# Reshaping an Antibody Fv Against a DUF3240 Domain

The target was a DUF3240 domain-containing protein from a bacterium, and the binder was an antibody Fv made of a heavy (VH) and a light (VL) variable domain.

Target sequence: MKLIVVMSIEEYADHLRKLFITHKVPVYSEAPIQGFKLHQEQHEQDDWFVHRHLTIYSHLIFAFVAADKAQELLSAIENYSKENKLLNPIRAFQLAVENAV

Starting binder sequence: VH: EVQLQESGPSLVKPSQTLSLTCSVTGDDFFFYAYSWIRKFPGNKLEYMGYITPEGYTYYHPSLKSRISITRDTSKNQYYLQLNSVTTEDTATYYCARGLLGYWGQGTSVTVSS VL: DIVLTQSPATLSVTPGDSVSLSCRASQSVDNQLHWYQQKSHESPRLLIKYVYSRSSGIPSRFSGSGSGTDFTLSINSVETEDFGMYFCQQGYQDPDTFGGGTKLEIK

Predicted complex (target, then binder):
Amino acid sequence: MKLIVVMSIEEYADHLRKLFITHKVPVYSEAPIQGFKLHQEQHEQDDWFVHRHLTIYSHLIFAFVAADKAQELLSAIENYSKENKLLNPIRAFQLAVENAV
Amino acid sequence: EVQLQESGPSLVKPSQTLSLTCSVTGDDFFFYAYSWIRKFPGNKLEYMGYITPEGYTYYHPSLKSRISITRDTSKNQYYLQLNSVTTEDTATYYCARGLLGYWGQGTSVTVSS
Amino acid sequence: DIVLTQSPATLSVTPGDSVSLSCRASQSVDNQLHWYQQKSHESPRLLIKYVYSRSSGIPSRFSGSGSGTDFTLSINSVETEDFGMYFCQQGYQDPDTFGGGTKLEIK
């Protein structure tokens, strides 16, 4: 089982919800978040902690899914962002779930 | 289902402005980038520019001084304006969505006196 | 601008032949290389995205390979409906650019 965590600007939230629905994710949760920019260190390579366009994230969506679904969702999110030249990158991660109750 | 259709004049005189409309039907029009591409006589394709979901535009450097891409979100329409046309702008013009997975049927434009 | 050079310019084959179409980029485009088909009197159709991935509805006889600067579109057992123009396109660097095309024609 994997935890999928997706961070974006609020403007993308409706599409991300539709993406979870079309990929048949049965249960997901979301929350508004307050992103903060602390200290910037410019780097030519994309860094997980440094946004190319200085995006400040305001929306969080997450779900616990099977590993194959996690891969499917990560690919779909990446494709959406690349295919539409989004100025504000969407950041998505999968995390292993060791135990659950 | 998403459908795109180009419309506008088929004949434009040199030095005039070419104005084309891309009409889009389907849901979620505001979540995708839209592009204008043209095909010259001789089957050469040129990517003219695009508009992103945020409204940012990018133009091919050779066209930047005379091209404009705009939209009207209330009408689900995207517009191409190309100023000061010459006979070298004679082409079939296409609009496309996303990774160019959806294309309009194309509209043929001739620039001639 | 990244120049995409397609070869050959024309490829004459008999239905049932297997063919390979080449696209060479003037610099690395990573995996941002896509292939399109355009038949006479039709709009272009996306065949392969991100070097390898067939677009929805594209037959399995179409496949892509390559990396960096050298890319290949392969058609296993060409069918009569496959004749037309084939273009590669890079999305790695603005402006996006297309190759000059390869015409696949019946021998």
């Amino acid at each position: 089982m994997k935890l999928i965590v997706v961070m974006s600007i609020e403007e993308y939230a409706d599409h991300l919800r539709k993406l979870f629905i079309t990929h048949k994710v049965p249960v997901y949760s979301e929350a508004p978040i307050q992103g903060f920019k602390l200290h910037q260190e410019q780097h030519e390579q994309d860094d997980w902690f440094v946004h190319r366009h200085l995006t400040i994230y305001s929306h969080l969506i997450f779900a616990f899914v099977a590993a194959d679904k996690a891969q499917e969702l990560l690919s779909a999110i990446e494709n959406y962002s690349k295919e539409n030249k989004l100025l504000n990158p969407i950041r998505a991660f999968q995390l292993a779930v060791e135990n659950a109750v | 289902e998403v459908q795109l259709q180009e419309s506008g004049p088929s004949l434009v005189k040199p030095s005039q402005t070419l104005s084309l409309t891309c009409s889009v039907t389907g849901d979620d029009f505001f979540f995708y980038a839209y592009s204008w591409i043209r095909k010259f006589p001789g089957n050469k394709l040129e990517y003219m520019g695009y508009i992103t979901p945020e409204g940012y535009t990018y133009y091919h450097p050779s066209l930047k001084s005379r091209i404009s891409i705009t939209r009207d979100t209330s009408k689900n329409q995207y517009y191409l304006q190309l100023n000061s046309v010459t006979t070298e702008d004679t082409a079939t013009y296409y609009c496309a969505r996303g990774l160019l997975g959806y294309w309009g049927q194309g509209t043929s434009v001739t620039v001639s006196s | 601008d990244i120049v995409l050079t397609q070869s050959p310019a024309t490829l004459s084959v008999t239905p049932g032949d297997s063919v390979s179409l080449s696209c060479r980029a003037s610099q690395s485009v990573d995996n941002q290389l896509h292939w399109y088909q355009q038949k006479s009197h039709e709009s272009p159709r996306l065949l392969i995205k991100y070097v390898y991935s067939r677009s929805s509805g594209i037959p399995s006889r179409f496949s892509g390979s390559g990396s960096g600067t050298d890319f290949t579109l392969s058609i296993n057992s060409v069918e009569t409906e496959d004749f037309g123009m084939y273009f590669c396109q890079q999305g790695y660097q603005d402006p996006d650019t297309f190759g000059g095309g390869t015409k696949l024609e019946i021998k």

Residues are numbered sequentially along each chain, not by an antibody scheme. Every effect was judged by comparing a prediction model's scores for the interfaces; structures and outcomes alike were computed, not measured.

## The site

The epitope joined a helical stretch around target Tyr12, Asp14, His15 and Lys18 to a second segment running from Asn79 to Asn88. It was rich in charge, with Lys82 and Lys85 close to Glu83. In the starting model, VH Phe31 lay against Asp14, His15 and Tyr80, VH Glu54 hydrogen-bonded to Tyr12 and to the backbone of Leu87, and VL Asp94 and Asp96 formed salt bridges with Lys85. Each design below was compared with the incumbent, the best design up to that point.

## VH Y32D, P53L and L99I

Set against the incumbent, the variant carrying VH Y32D, P53L and L99I was predicted to be far inferior in binding, so the starting design stayed. In the incumbent, Tyr32 (CDR-H1) touched target His15 and Asn84, Pro53 (CDR-H2) touched Asn84 and Leu86, and Leu99 (CDR-H3) lay against Glu83. The variant's own placement was too uncertain to read new contacts. Replacing an aromatic ring with a small charged group at position 32 may have contributed, but the three effects could not be separated.

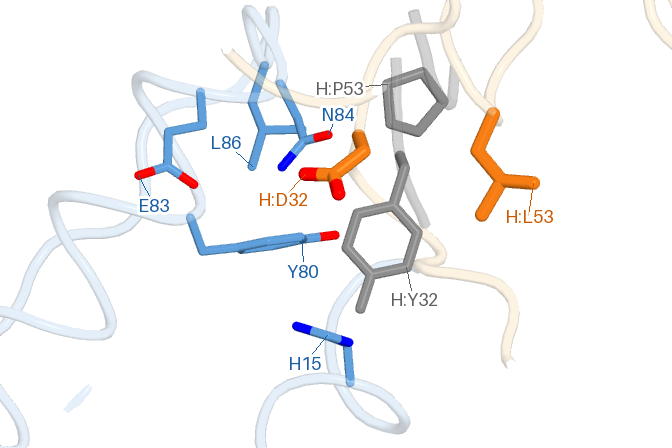
VH Y32D and P53L near target His15, Tyr80, Glu83, Asn84 and Leu86, with the variant laid onto the earlier pose; old side chains are gray, new ones orange and target residues blue. Each close-up shows one of several predicted models, with close polar atoms joined by dashes; the text follows the consensus of the predictions, so the two can differ.

## VH Y56L and VL Q32T

With VH Y56L and VL Q32T in place, the binder was predicted to bind the target worse, and the incumbent stood. Tyr56 (CDR-H2) had rested on target Leu87, while VL Gln32 (CDR-L1) made only slight contact with Lys82. Neither new side chain could be placed reliably. Leucine is smaller than tyrosine and has no polar group, a plausible but unproven reason for the loss.

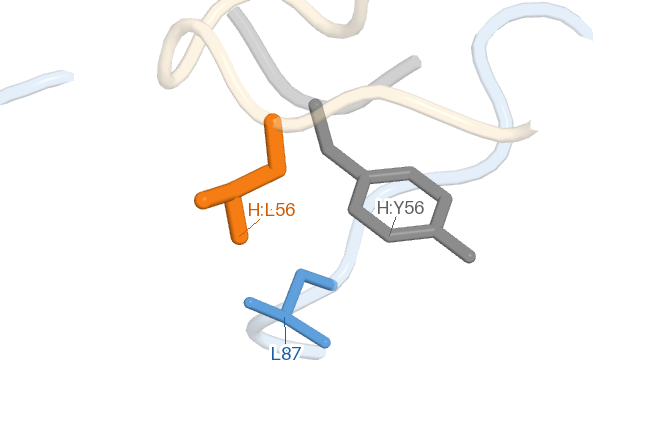
VH Y56L beside target Leu87.

## VH P53L and VL G91N

VH P53L and VL G91N, applied together to this binder, yielded what was predicted to be a tighter binder, and both were carried forward. Leu53 (CDR-H2) kept its contact with target Leu86 and exchanged Asn84 for Tyr12. Asn91 (CDR-L3) came marginally near Lys82, Glu83 and Lys85, where glycine had only grazed Lys85. Leucine's flexible, greasy side chain probably suited the Tyr12 and Leu86 surface, although the pair was never split.

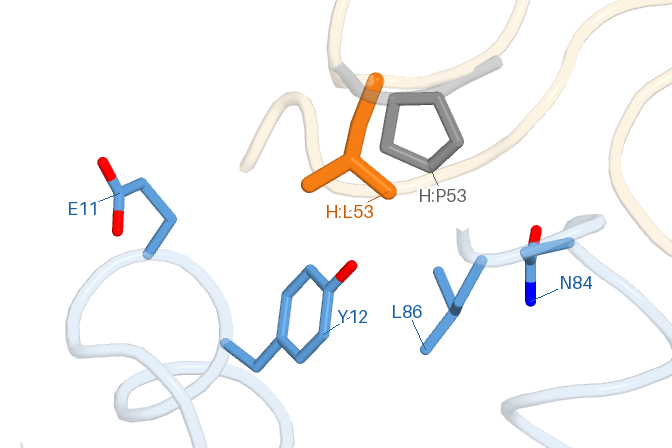
VH P53L near target Glu11, Tyr12, Asn84 and Leu86.

## VH A33D and T52G, VL Y50F

The VH A33D, T52G and VL Y50F variant was compared with the incumbent, and its binding was predicted to be far inferior; none of the three was kept. Ala33 (CDR-H1) had packed on target Asn84 and hydrogen-bonded to it through its own backbone. Thr52 (CDR-H2) had touched Lys85, and VL Tyr50 (CDR-L2) had packed on Asn79 and Glu83 with a hydrogen bond to Glu83. No trustworthy new arrangement emerged. Phenylalanine lacks tyrosine's hydroxyl, so that last bond was probably lost, but the blame remained shared.

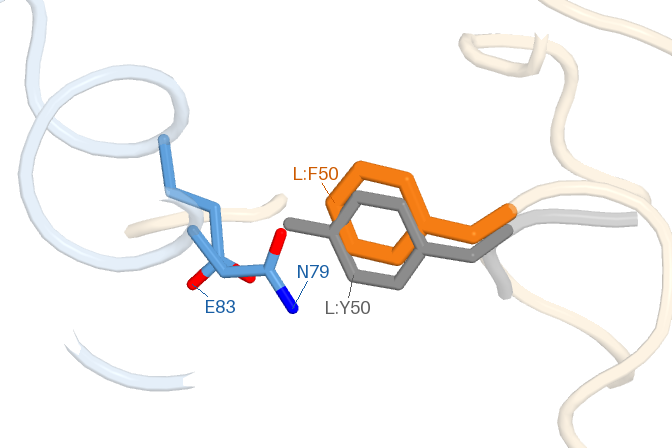
VL Y50F near target Asn79 and Glu83, with the variant laid onto the earlier pose.

## VH F29V and VL D96E

With VH F29V and VL D96E in place, the binder was predicted to bind the target better, and both substitutions joined the incumbent. Phe29 (CDR-H1) had packed on target Lys18, and Val29 made no lasting contact. Glu96 (CDR-L3) preserved the salt bridge to Lys85, as expected when one acid replaces another. Nearby, VH Phe31 and Tyr32 moved onto Lys18 and Phe30 onto His15, while Tyr32 left His15 and Asn84. The contacts did not show which substitution helped.

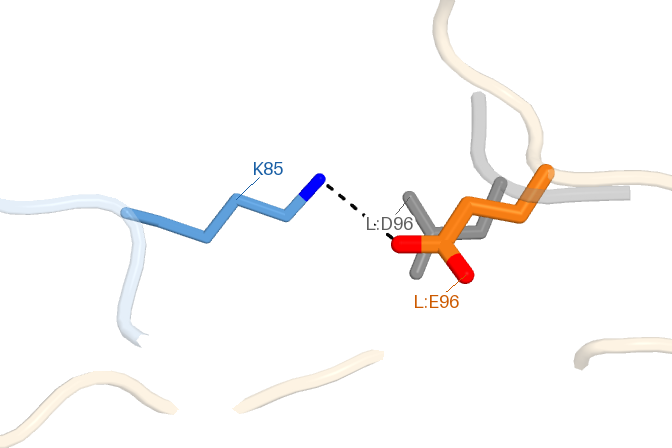
VL D96E beside target Lys85.

## VH F31R, E54Q and L99I

VH F31R, E54Q and L99I, applied to this binder, yielded a predicted far looser binder, and the incumbent stayed. Arg31 (CDR-H1) gained a salt bridge with target Asp14 but lost Lys18. Gln54 (CDR-H2) gave up glutamate's contacts with Tyr12 and Leu87 for hydrogen bonds to Glu11 and Asn88. Ile99 (CDR-H3) no longer held steadily to Glu83. The new salt bridge evidently did not compensate, perhaps because glutamate's negative charge had mattered at position 54.

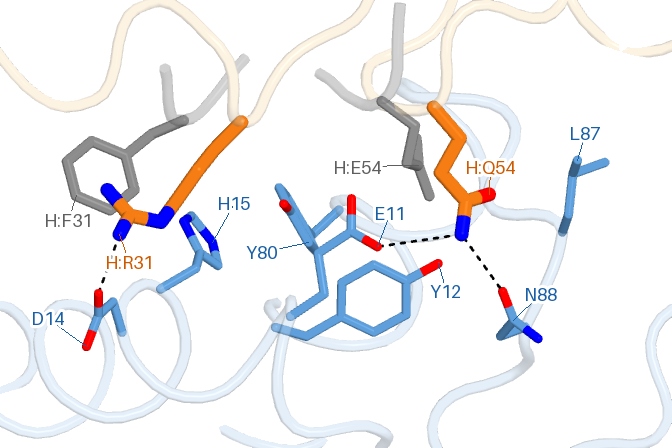
VH F31R and E54Q near target Glu11, Tyr12, Asp14, His15, Tyr80, Leu87 and Asn88.

## VH A33Y and L99Y, VL E96W

Measured against the incumbent, the variant with VH A33Y, L99Y and VL E96W was predicted to be far inferior, and nothing carried over. Ala33 (CDR-H1) had sat against target Asn84, Leu99 (CDR-H3) against Glu83, and VL Glu96 (CDR-L3) in a salt bridge with Lys85. The new rings could not be placed with confidence. Tryptophan has no negative charge to offer Lys85, a likely part of the cost, though two other bulky changes accompanied it.

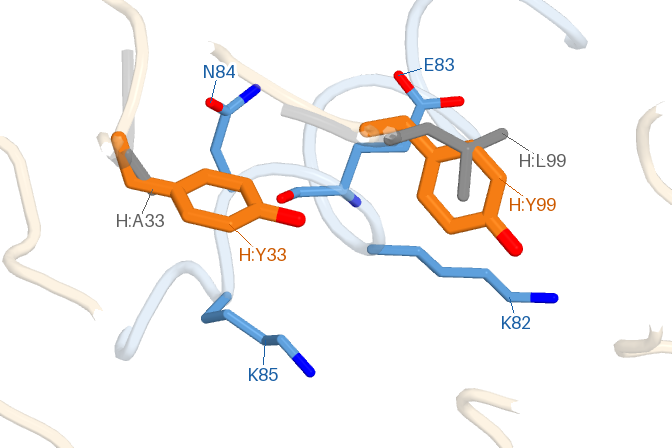
VH L99Y and A33Y near target Lys82, Glu83, Asn84 and Lys85, with the variant laid onto the earlier pose.

## VH L53P, E54D and G98P

With VH L53P, E54D and G98P in place, the binder was predicted to bind the target about the same, so the incumbent was retained. Pro53 (CDR-H2) kept target Asn84 and Leu86 but lost His15 and Tyr80. Asp54, also in CDR-H2, reproduced every glutamate contact with Tyr12 and Leu87. Gly98 (CDR-H3) had only brushed Glu83 and Asn84, and proline made no steady contact. The preserved acid at position 54 may explain why so little changed.

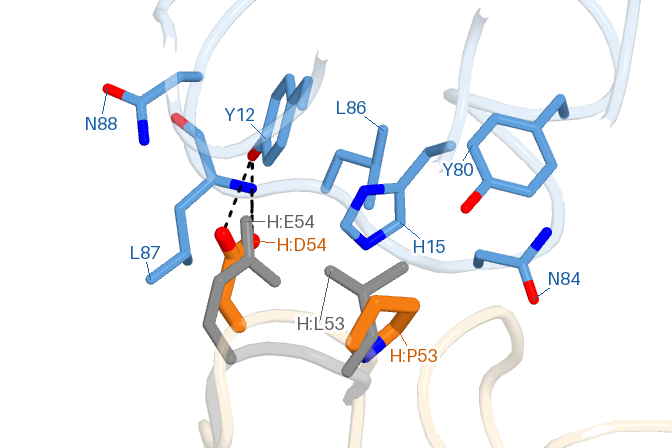
VH E54D and L53P near target Tyr12, His15, Tyr80, Asn84, Leu86, Leu87 and Asn88.

## VH G98F and VL D94R

VH G98F and VL D94R, introduced together, yielded a predicted far looser binder, and the incumbent held. Phe98 (CDR-H3) gained packing on target Glu83 and Lys85, but Arg94 (CDR-L3) lost the salt bridge aspartate had made with Lys85. Placing a positive charge where an acid had faced a lysine was probably harmful, and the extra aromatic packing did not rescue the pair.

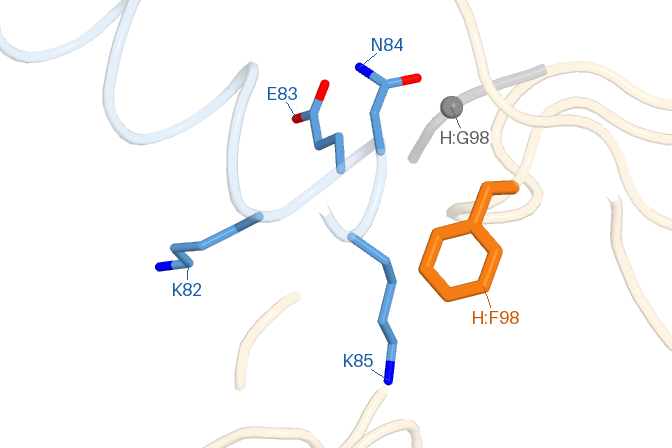
VH G98F near target Lys82, Glu83, Asn84 and Lys85.

## VH Y50D and T52E

The VH Y50D and T52E variant was set against the incumbent, and its binding was predicted to be far inferior; neither substitution was kept. Both positions lie in CDR-H2. Tyr50 had packed on target Lys85, and Thr52 had lightly touched Asn84 and Lys85. Acids near a lysine might look attractive, yet no dependable placement resulted. Aspartate could not supply tyrosine's broad aromatic surface, which may have outweighed any gain in charge.

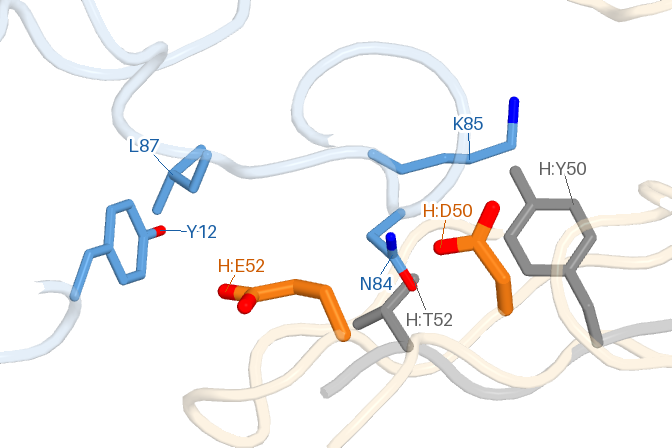
VH T52E and Y50D near target Tyr12, Asn84, Lys85 and Leu87.

## VH F31L and VL D94S

With VH F31L and VL D94S in place, the binder was predicted to bind the target worse, leaving the incumbent unchanged. Leu31 (CDR-H1) kept target Asp14, His15 and its backbone hydrogen bond to Tyr80, but lost Lys18. Ser94 (CDR-L3) lost the salt bridge to Lys85. Serine is uncharged, so the missing attraction was a likely contributor, alongside the smaller side chain at position 31.

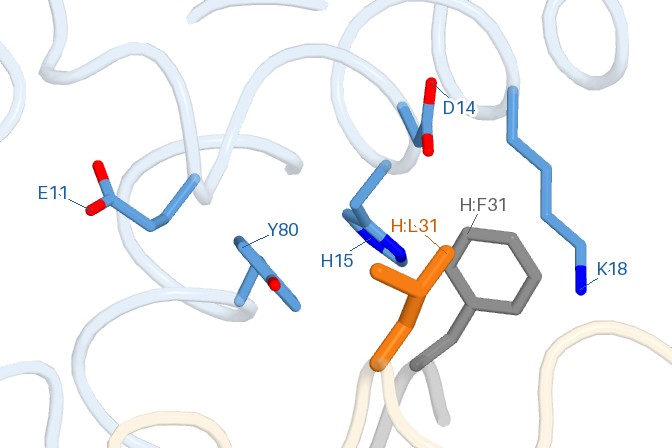
VH F31L near target Glu11, Asp14, His15, Lys18 and Tyr80.

## VH Y32F and Y50R, VL N91S

VH Y32F, Y50R and VL N91S, applied to this binder, yielded a predicted far looser binder, and all three were dropped. Phe32 (CDR-H1) packed on target Lys18 and Tyr80 just as tyrosine had. Arg50 (CDR-H2) still touched Lys85, but now with like charges close together. Ser91 (CDR-L3) gained a hydrogen bond from its backbone to Lys85, while VL Asp94 lost its salt bridge there. Repulsion between Arg50 and Lys85 was the plainest suspect, though not an isolated one.

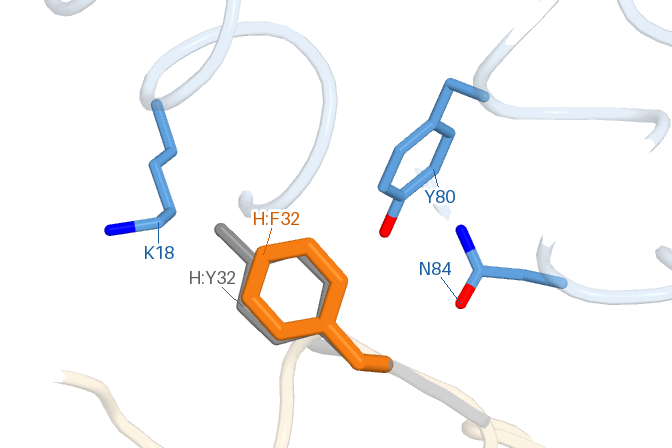
VH Y32F near target Lys18, Tyr80 and Asn84.

## VH F30E, F31Y and G98P

Against the incumbent, the variant bearing VH F30E, F31Y and G98P was predicted to be inferior, and the incumbent stayed. Glu30 (CDR-H1) lost phenylalanine's packing on target His15. Tyr31, its neighbor, gained a hydrogen bond to Asp14 but gave up His15 and Lys18. Pro98 (CDR-H3) made no steady contact. The loss of aromatic surface at position 30 may have outweighed the new hydrogen bond.

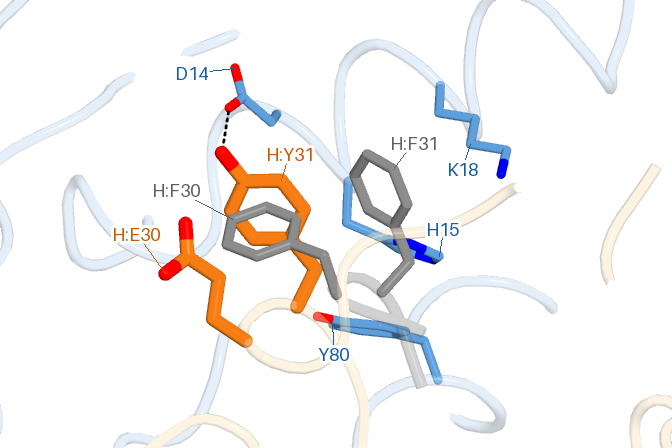
VH F31Y and F30E near target Asp14, His15, Lys18 and Tyr80.

## VH Y32E and E54Y

With VH Y32E and E54Y in place, the binder was predicted to bind the target far worse, and neither was adopted. Tyr32 (CDR-H1) had packed on target Lys18 and Tyr80; Glu54 (CDR-H2) had bonded to Tyr12 and the Leu87 backbone. The new contacts could not be resolved. Tyrosine cannot replace glutamate's negative charge, a probable weakness at position 54, but the change at position 32 was equally drastic.

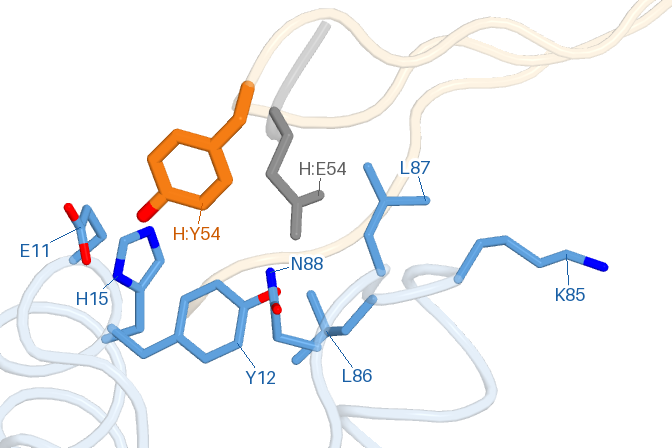
VH E54Y near target Glu11, Tyr12, His15, Lys85, Leu86, Leu87 and Asn88, with the variant laid onto the earlier pose.

## VH D27Q and G98K

VH D27Q and G98K, made together, yielded a predicted far looser binder, so the incumbent remained. Asp27 (CDR-H1) had formed a salt bridge with target Lys18, which neutral glutamine could not make. Gly98 (CDR-H3) had barely met Glu83 and Asn84, and lysine there found no reliable position despite the nearby acid. The lost charge at position 27 was a reasonable, if partial, explanation.

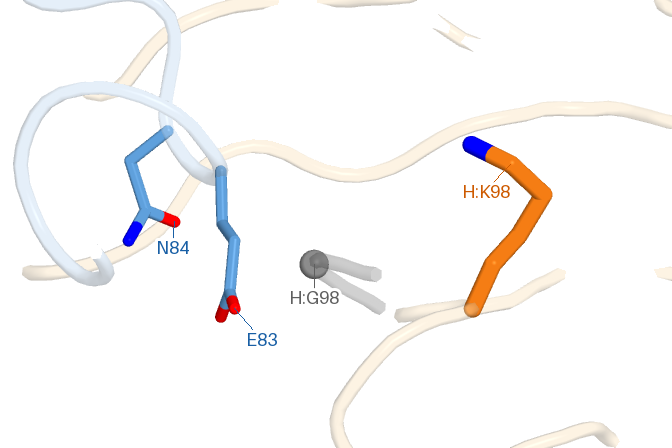
VH G98K near target Glu83 and Asn84, with the variant laid onto the earlier pose.

## VH L99D and VL D94G

The VH L99D and VL D94G variant was weighed against the incumbent, and its binding was predicted to be far inferior; both substitutions were discarded. Asp99 (CDR-H3) still packed on target Glu83, but set two negative charges side by side. Gly94 (CDR-L3) lost the salt bridge to Lys85 and grazed Asp46, Trp48 and Phe49 instead, a sign that the binder had shifted. Both changes put charge in unfavorable balance, which probably hurt.

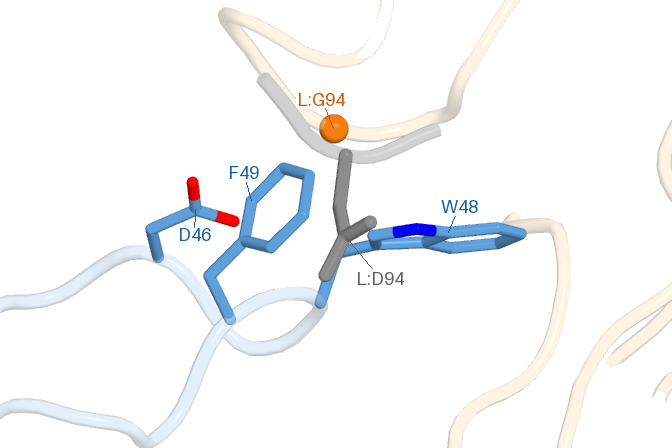
VL D94G near target Asp46, Trp48 and Phe49, with the old binder laid onto the new pose.

## VH A33L and Y56R, VL Q32Y

With VH A33L, Y56R and VL Q32Y in place, the binder was predicted to bind the target better, and all three were carried forward. Leu33 (CDR-H1) kept alanine's contacts with target Asn84 and added packing on Lys85. Arg56 (CDR-H2) exchanged tyrosine's contact with Leu87 for a side-chain hydrogen bond to the Lys85 backbone. VL Tyr32 (CDR-L1) packed on Lys82, as did VL Tyr50. The larger side chains at VH 33 and VL 32 probably helped by covering more surface, but their shares were not separated.

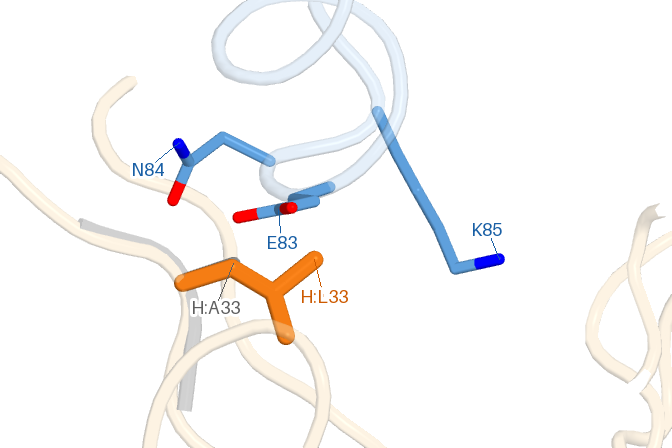
VH A33L near target Glu83, Asn84 and Lys85.

## The final design

The last incumbent was the best design overall, predicted to bind far better than the starting one. It combined VH F29V, A33L, P53L and Y56R with VL Q32Y, G91N and D96E. Confidence in its modelled interface was moderate.

Final binder sequence: VH: EVQLQESGPSLVKPSQTLSLTCSVTGDDVFFYLYSWIRKFPGNKLEYMGYITLEGRTYYHPSLKSRISITRDTSKNQYYLQLNSVTTEDTATYYCARGLLGYWGQGTSVTVSS VL: DIVLTQSPATLSVTPGDSVSLSCRASQSVDNYLHWYQQKSHESPRLLIKYVYSRSSGIPSRFSGSGSGTDFTLSINSVETEDFGMYFCQQNYQDPETFGGGTKLEIK

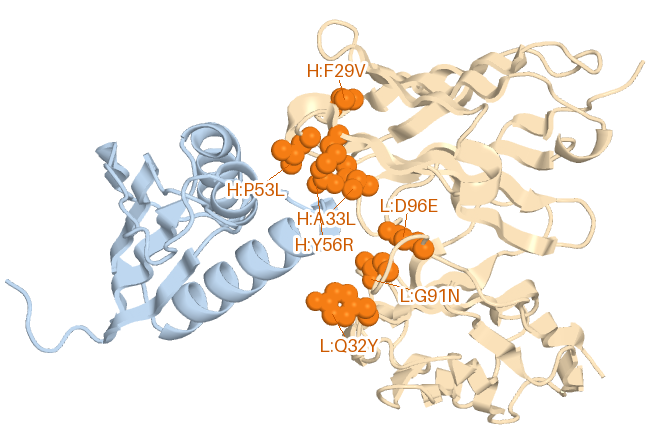
The whole final complex, with the target pale blue, the binder pale orange and the side chains that differ from the start shown as orange spheres.

## What this target wants from a binder

The predictions favored acids facing the target's lysines. VL Asp94 and an acid at VL 96 both met Lys85, and every design that removed either charge fared worse, always with other changes present. VH Asp27 appeared to play the same part for Lys18, on the evidence of one paired design.

VH 54 also favored an acid: aspartate was tolerated, whereas designs with glutamine or tyrosine did far worse. In CDR-H1, the predictions favored keeping phenylalanine at VH 30 and 31 and tyrosine at VH 32, although Y32F preserved its contacts and was never tested alone. VH Tyr50 was best left aromatic against Lys85, since designs with either charge there failed to improve.

VH 33 accepted leucine, while designs with aspartate or tyrosine there lost ground. Leucine at VH 53 accompanied one gain, but a design restoring proline was about equal, so its value was uncertain. VH Leu99 was best left alone beside Glu83, and an acid there looked especially unwise. Arginine at VH 56 and tyrosine at VL 32 were favored only as part of a group.

The main things to avoid, then, were positive charge facing Lys85, negative charge against Glu83, and the loss of aromatic surface in CDR-H1. A single new contact, even a salt bridge, did not reliably repay the loss of an established one.